# Binding a YbgC/YbaW thioester hydrolase with a minibinder

The surface covered by the binder consisted of an exposed strand edge near the target's N-terminus, a helix end on one side, and a patch of loop and strand residues on the other. The target was a YbgC/YbaW family acyl-CoA thioester hydrolase from Pseudomonadota, possibly one domain of it, and the binder had 80 residues. All structures here were computed, so every effect on binding is a prediction and not a measurement.

Target sequence: MDWDYPQPFILPVMPQAGDIDGLNHTNNAVYVRWCEQAGWAHSEGLGLSLDDYRRLDRAMAIRRGDYAYLLPTVEGEALSLATWLVGGDGKLTMERRFQLVRDSDGATVLRGRWELVCIEIGSGRPRRMPAAFLDTYMPVVVAAPTA

Starting binder: DKDYFSVALLGELNDFNRKLITERLVKYLKVPEEKVKKAFDNPPPDPKPPPPPDPDVTVYPLPGRDKDGKPVGYIIRVRN

The two are predicted to dock like this:
């Protein structure tokens, strides 16, 4: 697998019959759902859960999501969805990247990018990241792509 | 420790889910089957002295719990 960055966090996914549109390809919305699942799983694997977000009244919200749909996929294909945190200002914002690879041939079928901003959950307003977020996320930021 | 990847198993660690994730790890992610089996058979429990060397494949639970008190998933960490 030629991953865009070192140290990927990988969520295995597979299009199911219910994910397929009338053109016999995976519906574009399904990829977005998988990216969101991967982001949640990554944060939980680092030690932050919904209980932590509620207690702190803070969350990293998607301010902008960009997706490049490079190749279609079909029901039953084994796919590997990688995600990384690739940037952050140490204060308010972070950047997350996604790469979805078809396991059979290593082809990249989708790339995604999120601009994340820390918000106060109750108000929805931007608020600086608490120490718990900085201590959890900043050490795993991958600064350089795979050469 | 900077040459690794992580794989998420979401759901219970039962025989069925273990078999599915093992097939993906072995066939597509090229992890040796014996190392996968060893990691699942010998997950790191509570700390024990001395702790084992950093193994090539480890499995550990996600911190979230479902309604029955079981982990919502697991991480399989693979050092290259």
């Amino acid at each position: 697998m030629d991953w865009d960055y070192p140290q990927p966090f990988i969520l295995p996914v597979m299009p199911q019959a219910g994910d397929i549109d009338g053109l016999n390809h995976t519906n574009n919305a399904v990829y977005v759902r998988w990216c969101e699942q991967a982001g949640w799983a990554h944060s939980e694997g680092l030690g932050l859960s919904l209980d932590d977000y509620r207690r702190l009244d803070r969350a990293m919200a998607i301010r902008r999501g960009d997706y490049a749909y490079l190749l279609p996929t079909v029901e039953g294909e084994a796919l590997s969805l990688a995600t990384w945190l690739v940037g952050g200002d140490g204060k308010l914002t972070m950047e997350r990247r996604f790469q979805l690879v078809r396991d059979s041939d290593g082809a990249t079928v989708l790339r995604g990018r999120w601009e994340l901003v820390c918000i106060e959950i109750g108000s929805g307003r931007p608020r600086r990241m608490p120490a718990a977020f900085l201590d959890t996320y900043m050490p795993v930021v991958v600064a350089a792509p795979t050469a | 420790d900077k040459d690794y990847f992580s794989v998420a198993l979401l759901g219970e660690l039962n025989d069925f889910n273990r078999k599915l994730i093992t097939e993906r790890l072995v066939k597509y992610l090229k992890v040796p089957e014996e190392k996968v089996k060893k990691a699942f058979d010998n997950p790191p429990p509570d700390p024990k002295p001395p702790p084992p060397p950093d193994p090539d494949v480890t499995v550990y639970p996600l911190p979230g719990r479902d309604k029955d008190g079981k982990p919502v998933g697991y991480i399989i960490r693979v050092r290259n």

At the start, the binder's first strand paired with the target's strand edge, with binder Ser6 and Ala8 hydrogen-bonding backbone to backbone along target Pro8 to Ile10. The binder's first helix reached target Ala78 and Asp103, while its loop at positions 62 to 64 lay against target Glu44. Each variant introduced binder substitutions into the running best and was compared with it.

## Variant 1

Asp3→Asn with Leu62→Arg ranked far lower than the starting design. No reliable binding pose emerged. In the binder's loops, Asp3 had only grazed target Gln7, whereas Leu62 had packed against target Glu44. Losing that packing was a plausible cause, but the two substitutions were not separated.

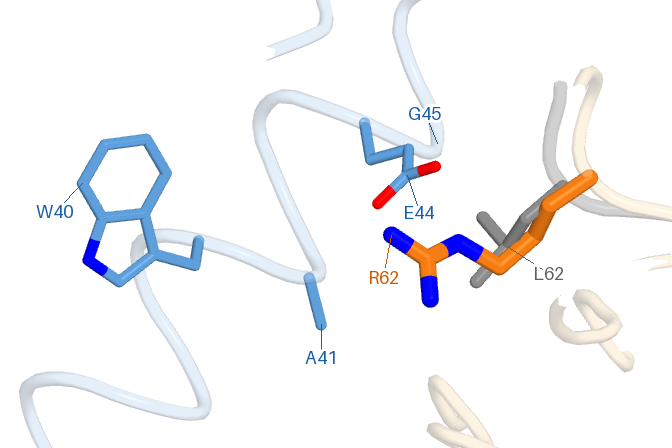
Leu62→Arg near target Trp40, Ala41, Glu44 and Gly45, overlaid on the earlier pose, with the old side chain gray, the new one orange and target residues blue. The close-ups each come from a single predicted structure, whose polar contacts are dashed; the discussion ignores those that don't recur across predictions.

## Variant 2

Tyr4→Glu, Leu29→Lys, Pro50→Ala and Leu62→Met together came out ahead in the prediction and became the running best. On the binder's helix, Lys29 traded leucine's packing on target Met1 for a hydrogen bond to target Ser80 and a salt bridge with target Asp103. Binder Met62, flexible and nonpolar, kept target Glu44 and also reached Ala41. Binder Glu4 only brushed the target's Gln7, where tyrosine had packed, and position 50 made no lasting contact either way.

Binder Tyr60 gained a hydrogen bond to the backbone of target Gly45, and binder Pro63 settled onto target Gly47 and Ser49. Binder Lys2 and Val7 lost contact with target Gln7 and Ile10, respectively. No single substitution could be credited.

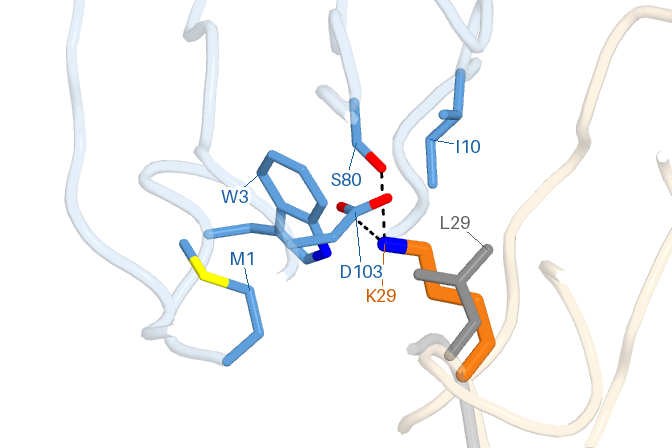
Leu29→Lys with target Met1, Trp3, Ile10, Ser80 and Asp103.

## Variant 3

Lys29→Asn left the ranking essentially unchanged, and the running best stayed. The shorter side chain lost its links to target Ser80 and Asp103, and binder Arg24 and Tyr28 stopped packing on target Ala78. The lysine's salt bridge therefore seemed to add little, as often happens where water competes for both charges.

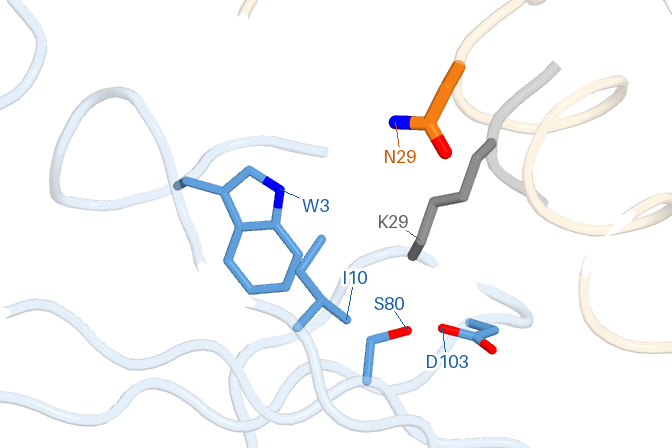
Lys29→Asn beside target Trp3, Ile10, Ser80 and Asp103.

## Variant 4

The pair Asp3→Asn and Glu4→Ala ranked higher and was carried forward. Binder position 3 still had no lasting contact, and position 4 still skimmed target Gln7 and Pro8, although binder Asp1 gained a backbone hydrogen bond to that glutamine. Shedding two negative charges may have suited this acid-rich target, but the contacts explained little. Asn3 being acceptable here also cast suspicion on Arg62 in variant 1.

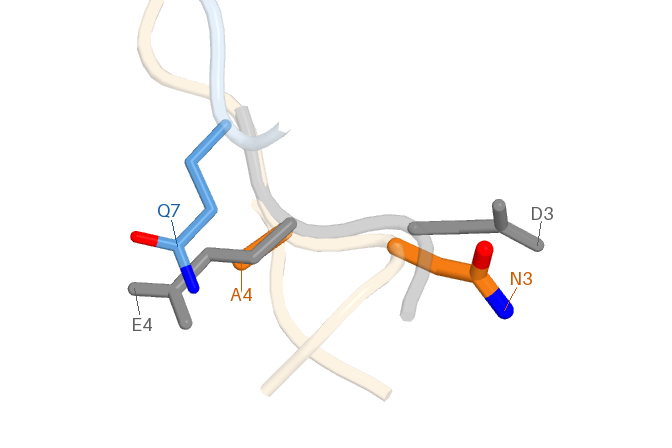
Glu4→Ala and Asp3→Asn near target Gln7.

## Variant 5

Combining Val7→Ala, Tyr60→Phe, Met62→Trp and Pro63→Leu put the design far behind in the prediction, without a dependable pose. Binder Val7 had packed on target Pro12, and the other three had covered the target's helix end and following loop, from Ala41 to Ser49. The set shrank a strand side chain, removed a hydroxyl, added a bulky ring and freed a proline-constrained backbone, so the cause remained open.

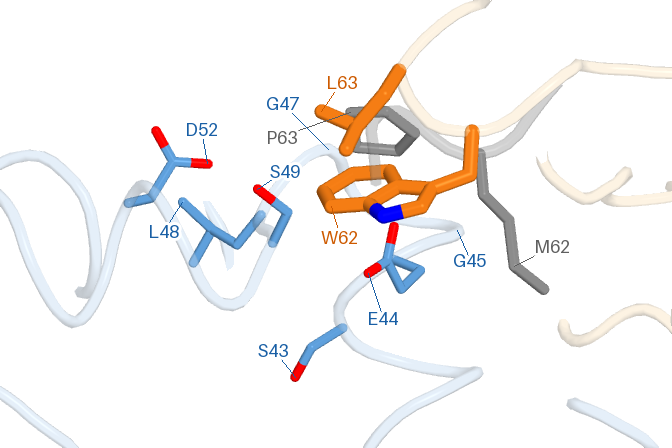
Pro63→Leu and Met62→Trp overlaid on the earlier pose, with target Ser43, Glu44, Gly45, Gly47, Leu48, Ser49 and Asp52.

## Variant 6

With Arg24→Glu and Met62→Lys, the design ranked far lower. On the helix, binder Arg24 had formed a salt bridge with target Asp103 and a hydrogen bond to the backbone of target Leu79. Glutamate kept the packing on target Pro12 and bonded to Ser80, but placed a negative charge near Asp103, which was probably repulsive.

Binder Lys62 formed a salt bridge with target Glu44 but lost Ala41. Binder Pro63 also left target Ser49, and binder Gly64 lost its hydrogen bond to Glu44. Either substitution could have contributed, and the new salt bridge did not rescue the pair.

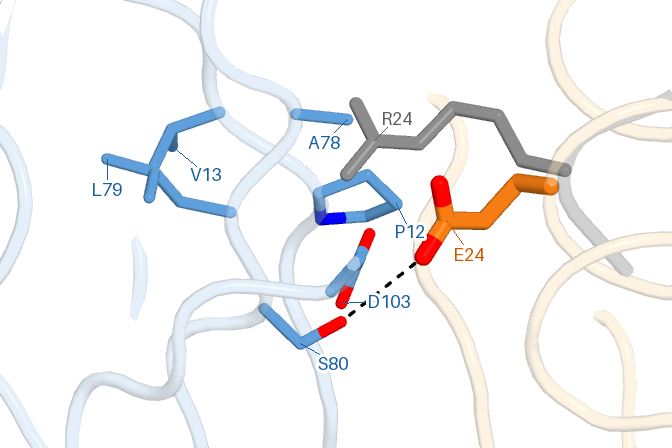
Arg24→Glu among target Pro12, Val13, Ala78, Leu79, Ser80 and Asp103.

## Variant 7

Lys2→Asn, Ser6→Tyr, Tyr28→Arg and Ile75→Phe ranked far lower as a group. The complex could not be modelled with confidence. Binder Lys2 had been peripheral, but Ser6 and Ile75 had both packed on target Phe9, which two new rings might have crowded. Binder Tyr28 had rested on target Ala78 and Asp103, offering another possible cause.

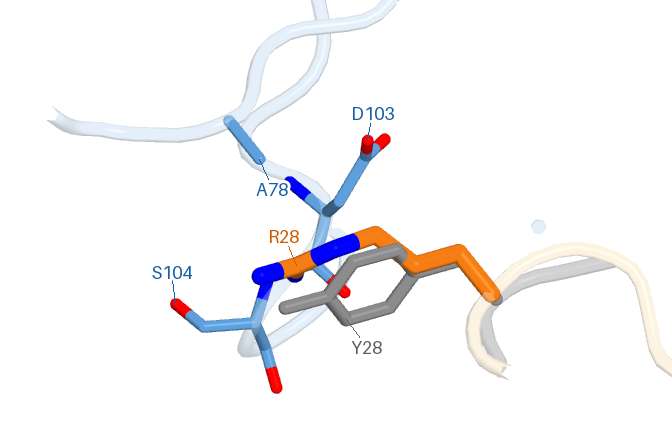
Tyr28→Arg overlaid on the earlier pose, near target Ala78, Asp103 and Ser104.

## Variant 8

Tyr60→Phe plus Val72→Ala came out behind in the prediction. Without its hydroxyl, the ring on the binder's second strand lost the hydrogen bond to target Gly45 and scarcely touched that residue. Binder Ala72 gave up valine's faint contact with target Glu44. Position 60 showed the larger change in contacts, but its effect was not isolated.

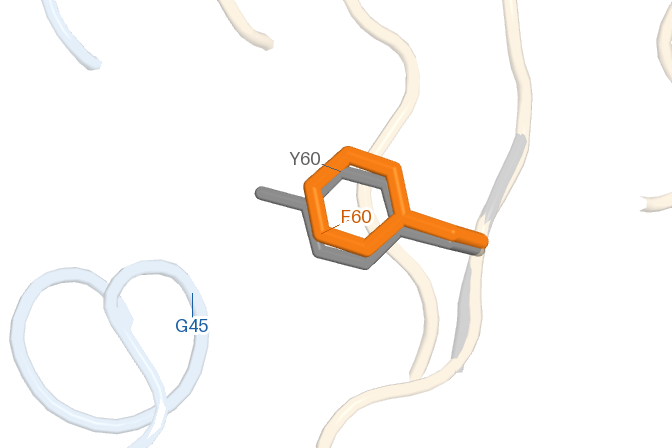
Tyr60→Phe next to target Gly45.

## Variant 9

On its own, Tyr28→Arg ranked far lower. The binder's tyrosine had packed on target Ala78 and Asp103, whereas arginine merely brushed Asp103 and Ser104 and formed no salt bridge. Binder Lys29 lost its own salt bridge too, although variant 3 suggested that was affordable. A broad ring apparently suited this patch better than a flexible, charged chain, and this substitution may have been enough to explain variant 7.

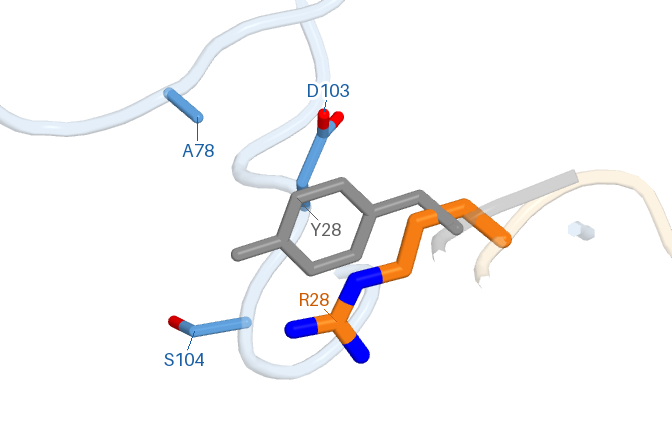
Tyr28→Arg with target Ala78, Asp103 and Ser104.

## Variant 10

Lys29→Leu and Ile75→Val came out about level, leaving the running best in place. Binder Leu29 returned to target Met1 and abandoned Ser80 and Asp103. On the third strand, the smaller Val75 kept target Phe9 but lost Gly45, while binder Val72 now packed on target Glu44. Position 29 again looked tolerant.

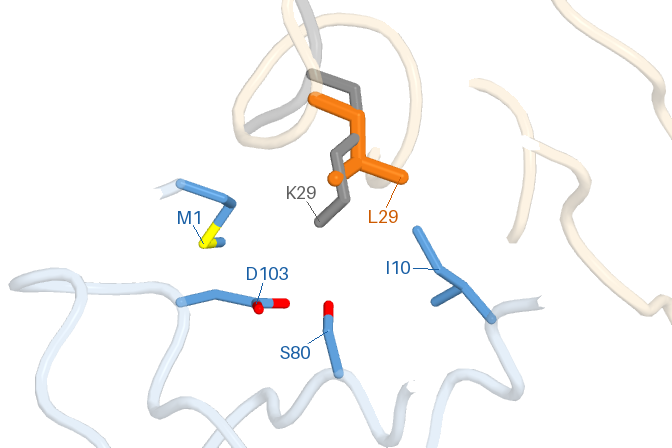
Lys29→Leu near target Met1, Ile10, Ser80 and Asp103.

## Variant 11

The single substitution Phe5→Ile ranked lower. Both side chains packed from the binder's first strand onto target Pro8 and Ile10, and the only contact lost was between binder Pro63 and target Ser49. The contacts did not clearly explain the drop, though a flat ring may have covered the proline and isoleucine more fully.

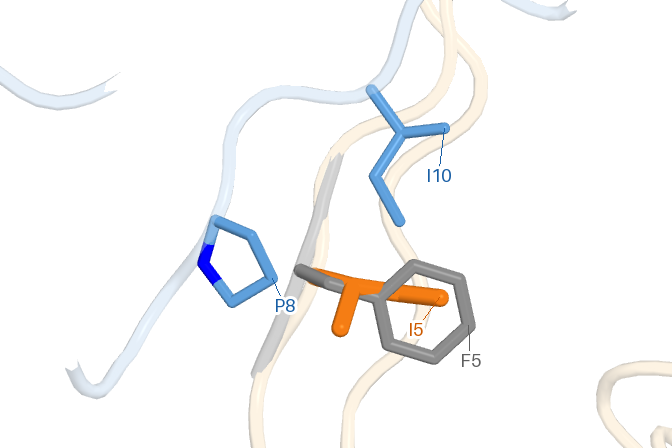
Phe5→Ile against target Pro8 and Ile10.

## Variant 12

Ser6→Pro, Arg24→Asn, Met62→His and Gly64→Leu fell far behind in the prediction, yielding no trustworthy pose. Proline lacks the backbone NH used in strand pairing, so it probably disrupted the binder's pairing with target Pro8 to Ile10. The other substitutions shortened the side chain facing target Asp103 and altered the loop over target Glu44, so blame could not be assigned.

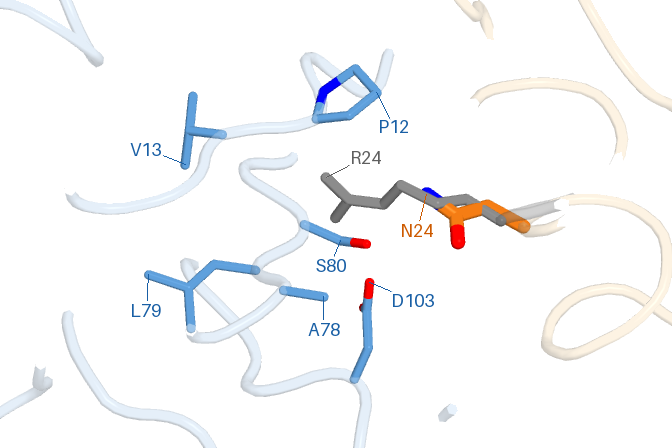
Arg24→Asn overlaid on the earlier pose, with target Pro12, Val13, Ala78, Leu79, Ser80 and Asp103.

## Variant 13

Val7→Leu with Arg24→Tyr ranked about the same and was not kept. Binder Leu7 reached target Ile10 as well as Pro12. Binder Tyr24 retained the packing on target Pro12 and hydrogen-bonded to Ser80, but gave up arginine's contacts with Ala78, Leu79 and Asp103. The substitutions could each have been neutral, or could have cancelled out.

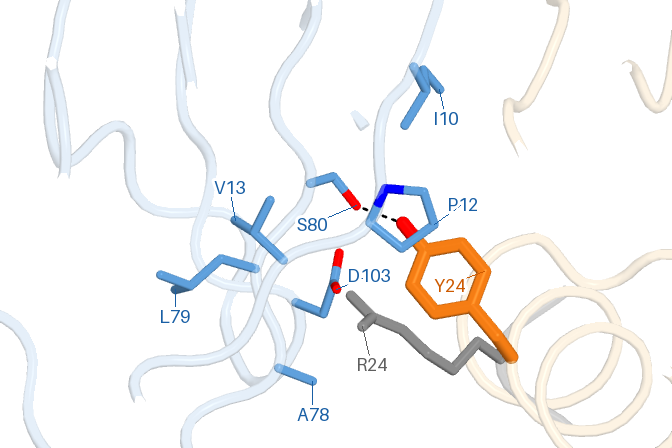
Arg24→Tyr beside target Ile10, Pro12, Val13, Ala78, Leu79, Ser80 and Asp103.

## Variant 14

Arg24→Tyr alone came out ahead in the prediction and became the running best. The binder's tyrosine again packed on target Pro12 and bonded to Ser80. Glu24 had reached those same partners, so the advantage probably lay in a neutral ring that fitted against proline without repelling target Asp103. The comparison with variant 13 suggested that binder Leu7 had offset this gain despite its extra contact.

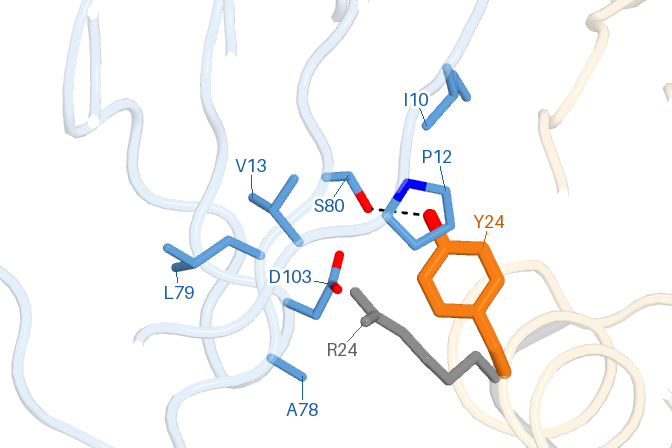
Arg24→Tyr with target Ile10, Pro12, Val13, Ala78, Leu79, Ser80 and Asp103.

## Variant 15

Introducing Phe5→His and Ala8→Arg made the design rank far lower. No convincing pose was found. Both sat in the binder's pairing strand, where histidine offered a more polar ring to target Pro8 and Ile10, and arginine replaced a methyl group packed against target Phe9. Crowding or burial of charge was plausible, but neither substitution was tested alone.

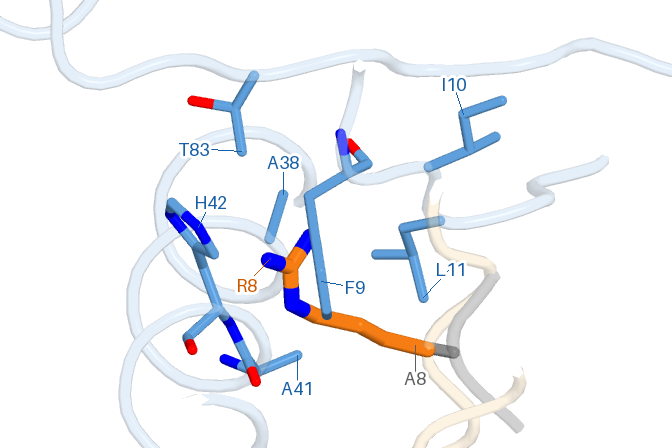
Ala8→Arg overlaid on the earlier pose, among target Phe9, Ile10, Leu11, Ala38, Ala41, His42 and Thr83.

## Variant 16

Ala4→Leu, Ser6→Ala, Pro63→Leu and Val72→Leu finished roughly even with the running best, which was retained. Binder Ala6 preserved the strand pairing but lost its packing on target Phe9. Binder Leu4 packed on target Gln7, Leu72 on target Glu44, and Leu63 on target Leu46 and Gly47 in place of proline's wider footprint. Binder Asp1 and Tyr60 lost their hydrogen bonds to the target. New packing may have balanced these losses, so the Tyr60 bond did not look indispensable.

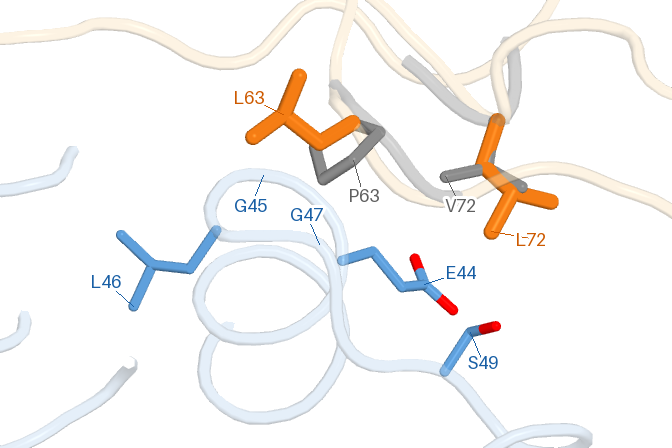
Pro63→Leu and Val72→Leu with the old binder overlaid on the new pose, near target Glu44, Gly45, Leu46, Gly47 and Ser49.

## The resulting design

Variant 14 was the best overall, ranking far higher than the start with a confidently predicted interface. It carried Asp3→Asn, Tyr4→Ala, Arg24→Tyr, Leu29→Lys, Pro50→Ala and Leu62→Met.

Final binder: DKNAFSVALLGELNDFNRKLITEYLVKYKKVPEEKVKKAFDNPPPDPKPAPPPDPDVTVYPMPGRDKDGKPVGYIIRVRN

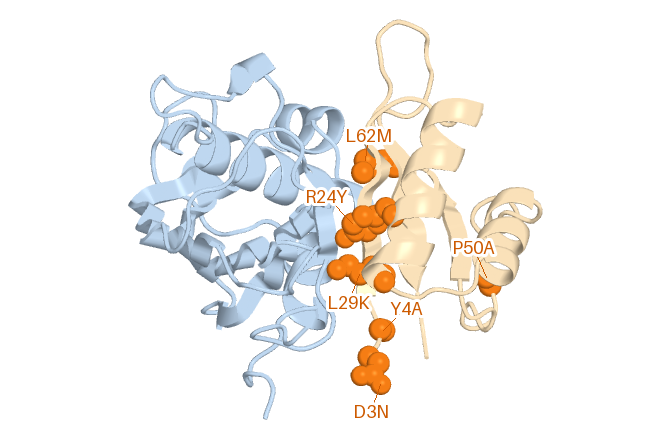
The whole final complex, with the target pale blue, the binder pale orange and side chains that differ from the start as orange spheres.

## What this target wants

The predictions favored a binder strand paired with target Pro8 to Ile10, with phenylalanine at binder position 5, valine at 7 and small residues at 6 and 8. On the helix, they favored tyrosine at 24, against target Pro12 and Ser80, and at 28, against target Ala78 and Asp103. Position 29 accepted lysine, asparagine or leucine. At the target's helix end, the higher-ranking designs kept binder Tyr60 by target Gly45 and Met62 over target Ala41 and Glu44, and they had uncharged residues at binder positions 3 and 4.

The clearest things to avoid were arginine at binder position 28 and, less severely, isoleucine at 5. Proline or tyrosine at 6, arginine at 8, glutamate or asparagine at 24, and charged or aromatic residues at 62 appeared only in combinations that ranked far lower, so each remained a suspect. Overall, the predictions favored intact strand pairing and well-fitted rings over extra salt bridges.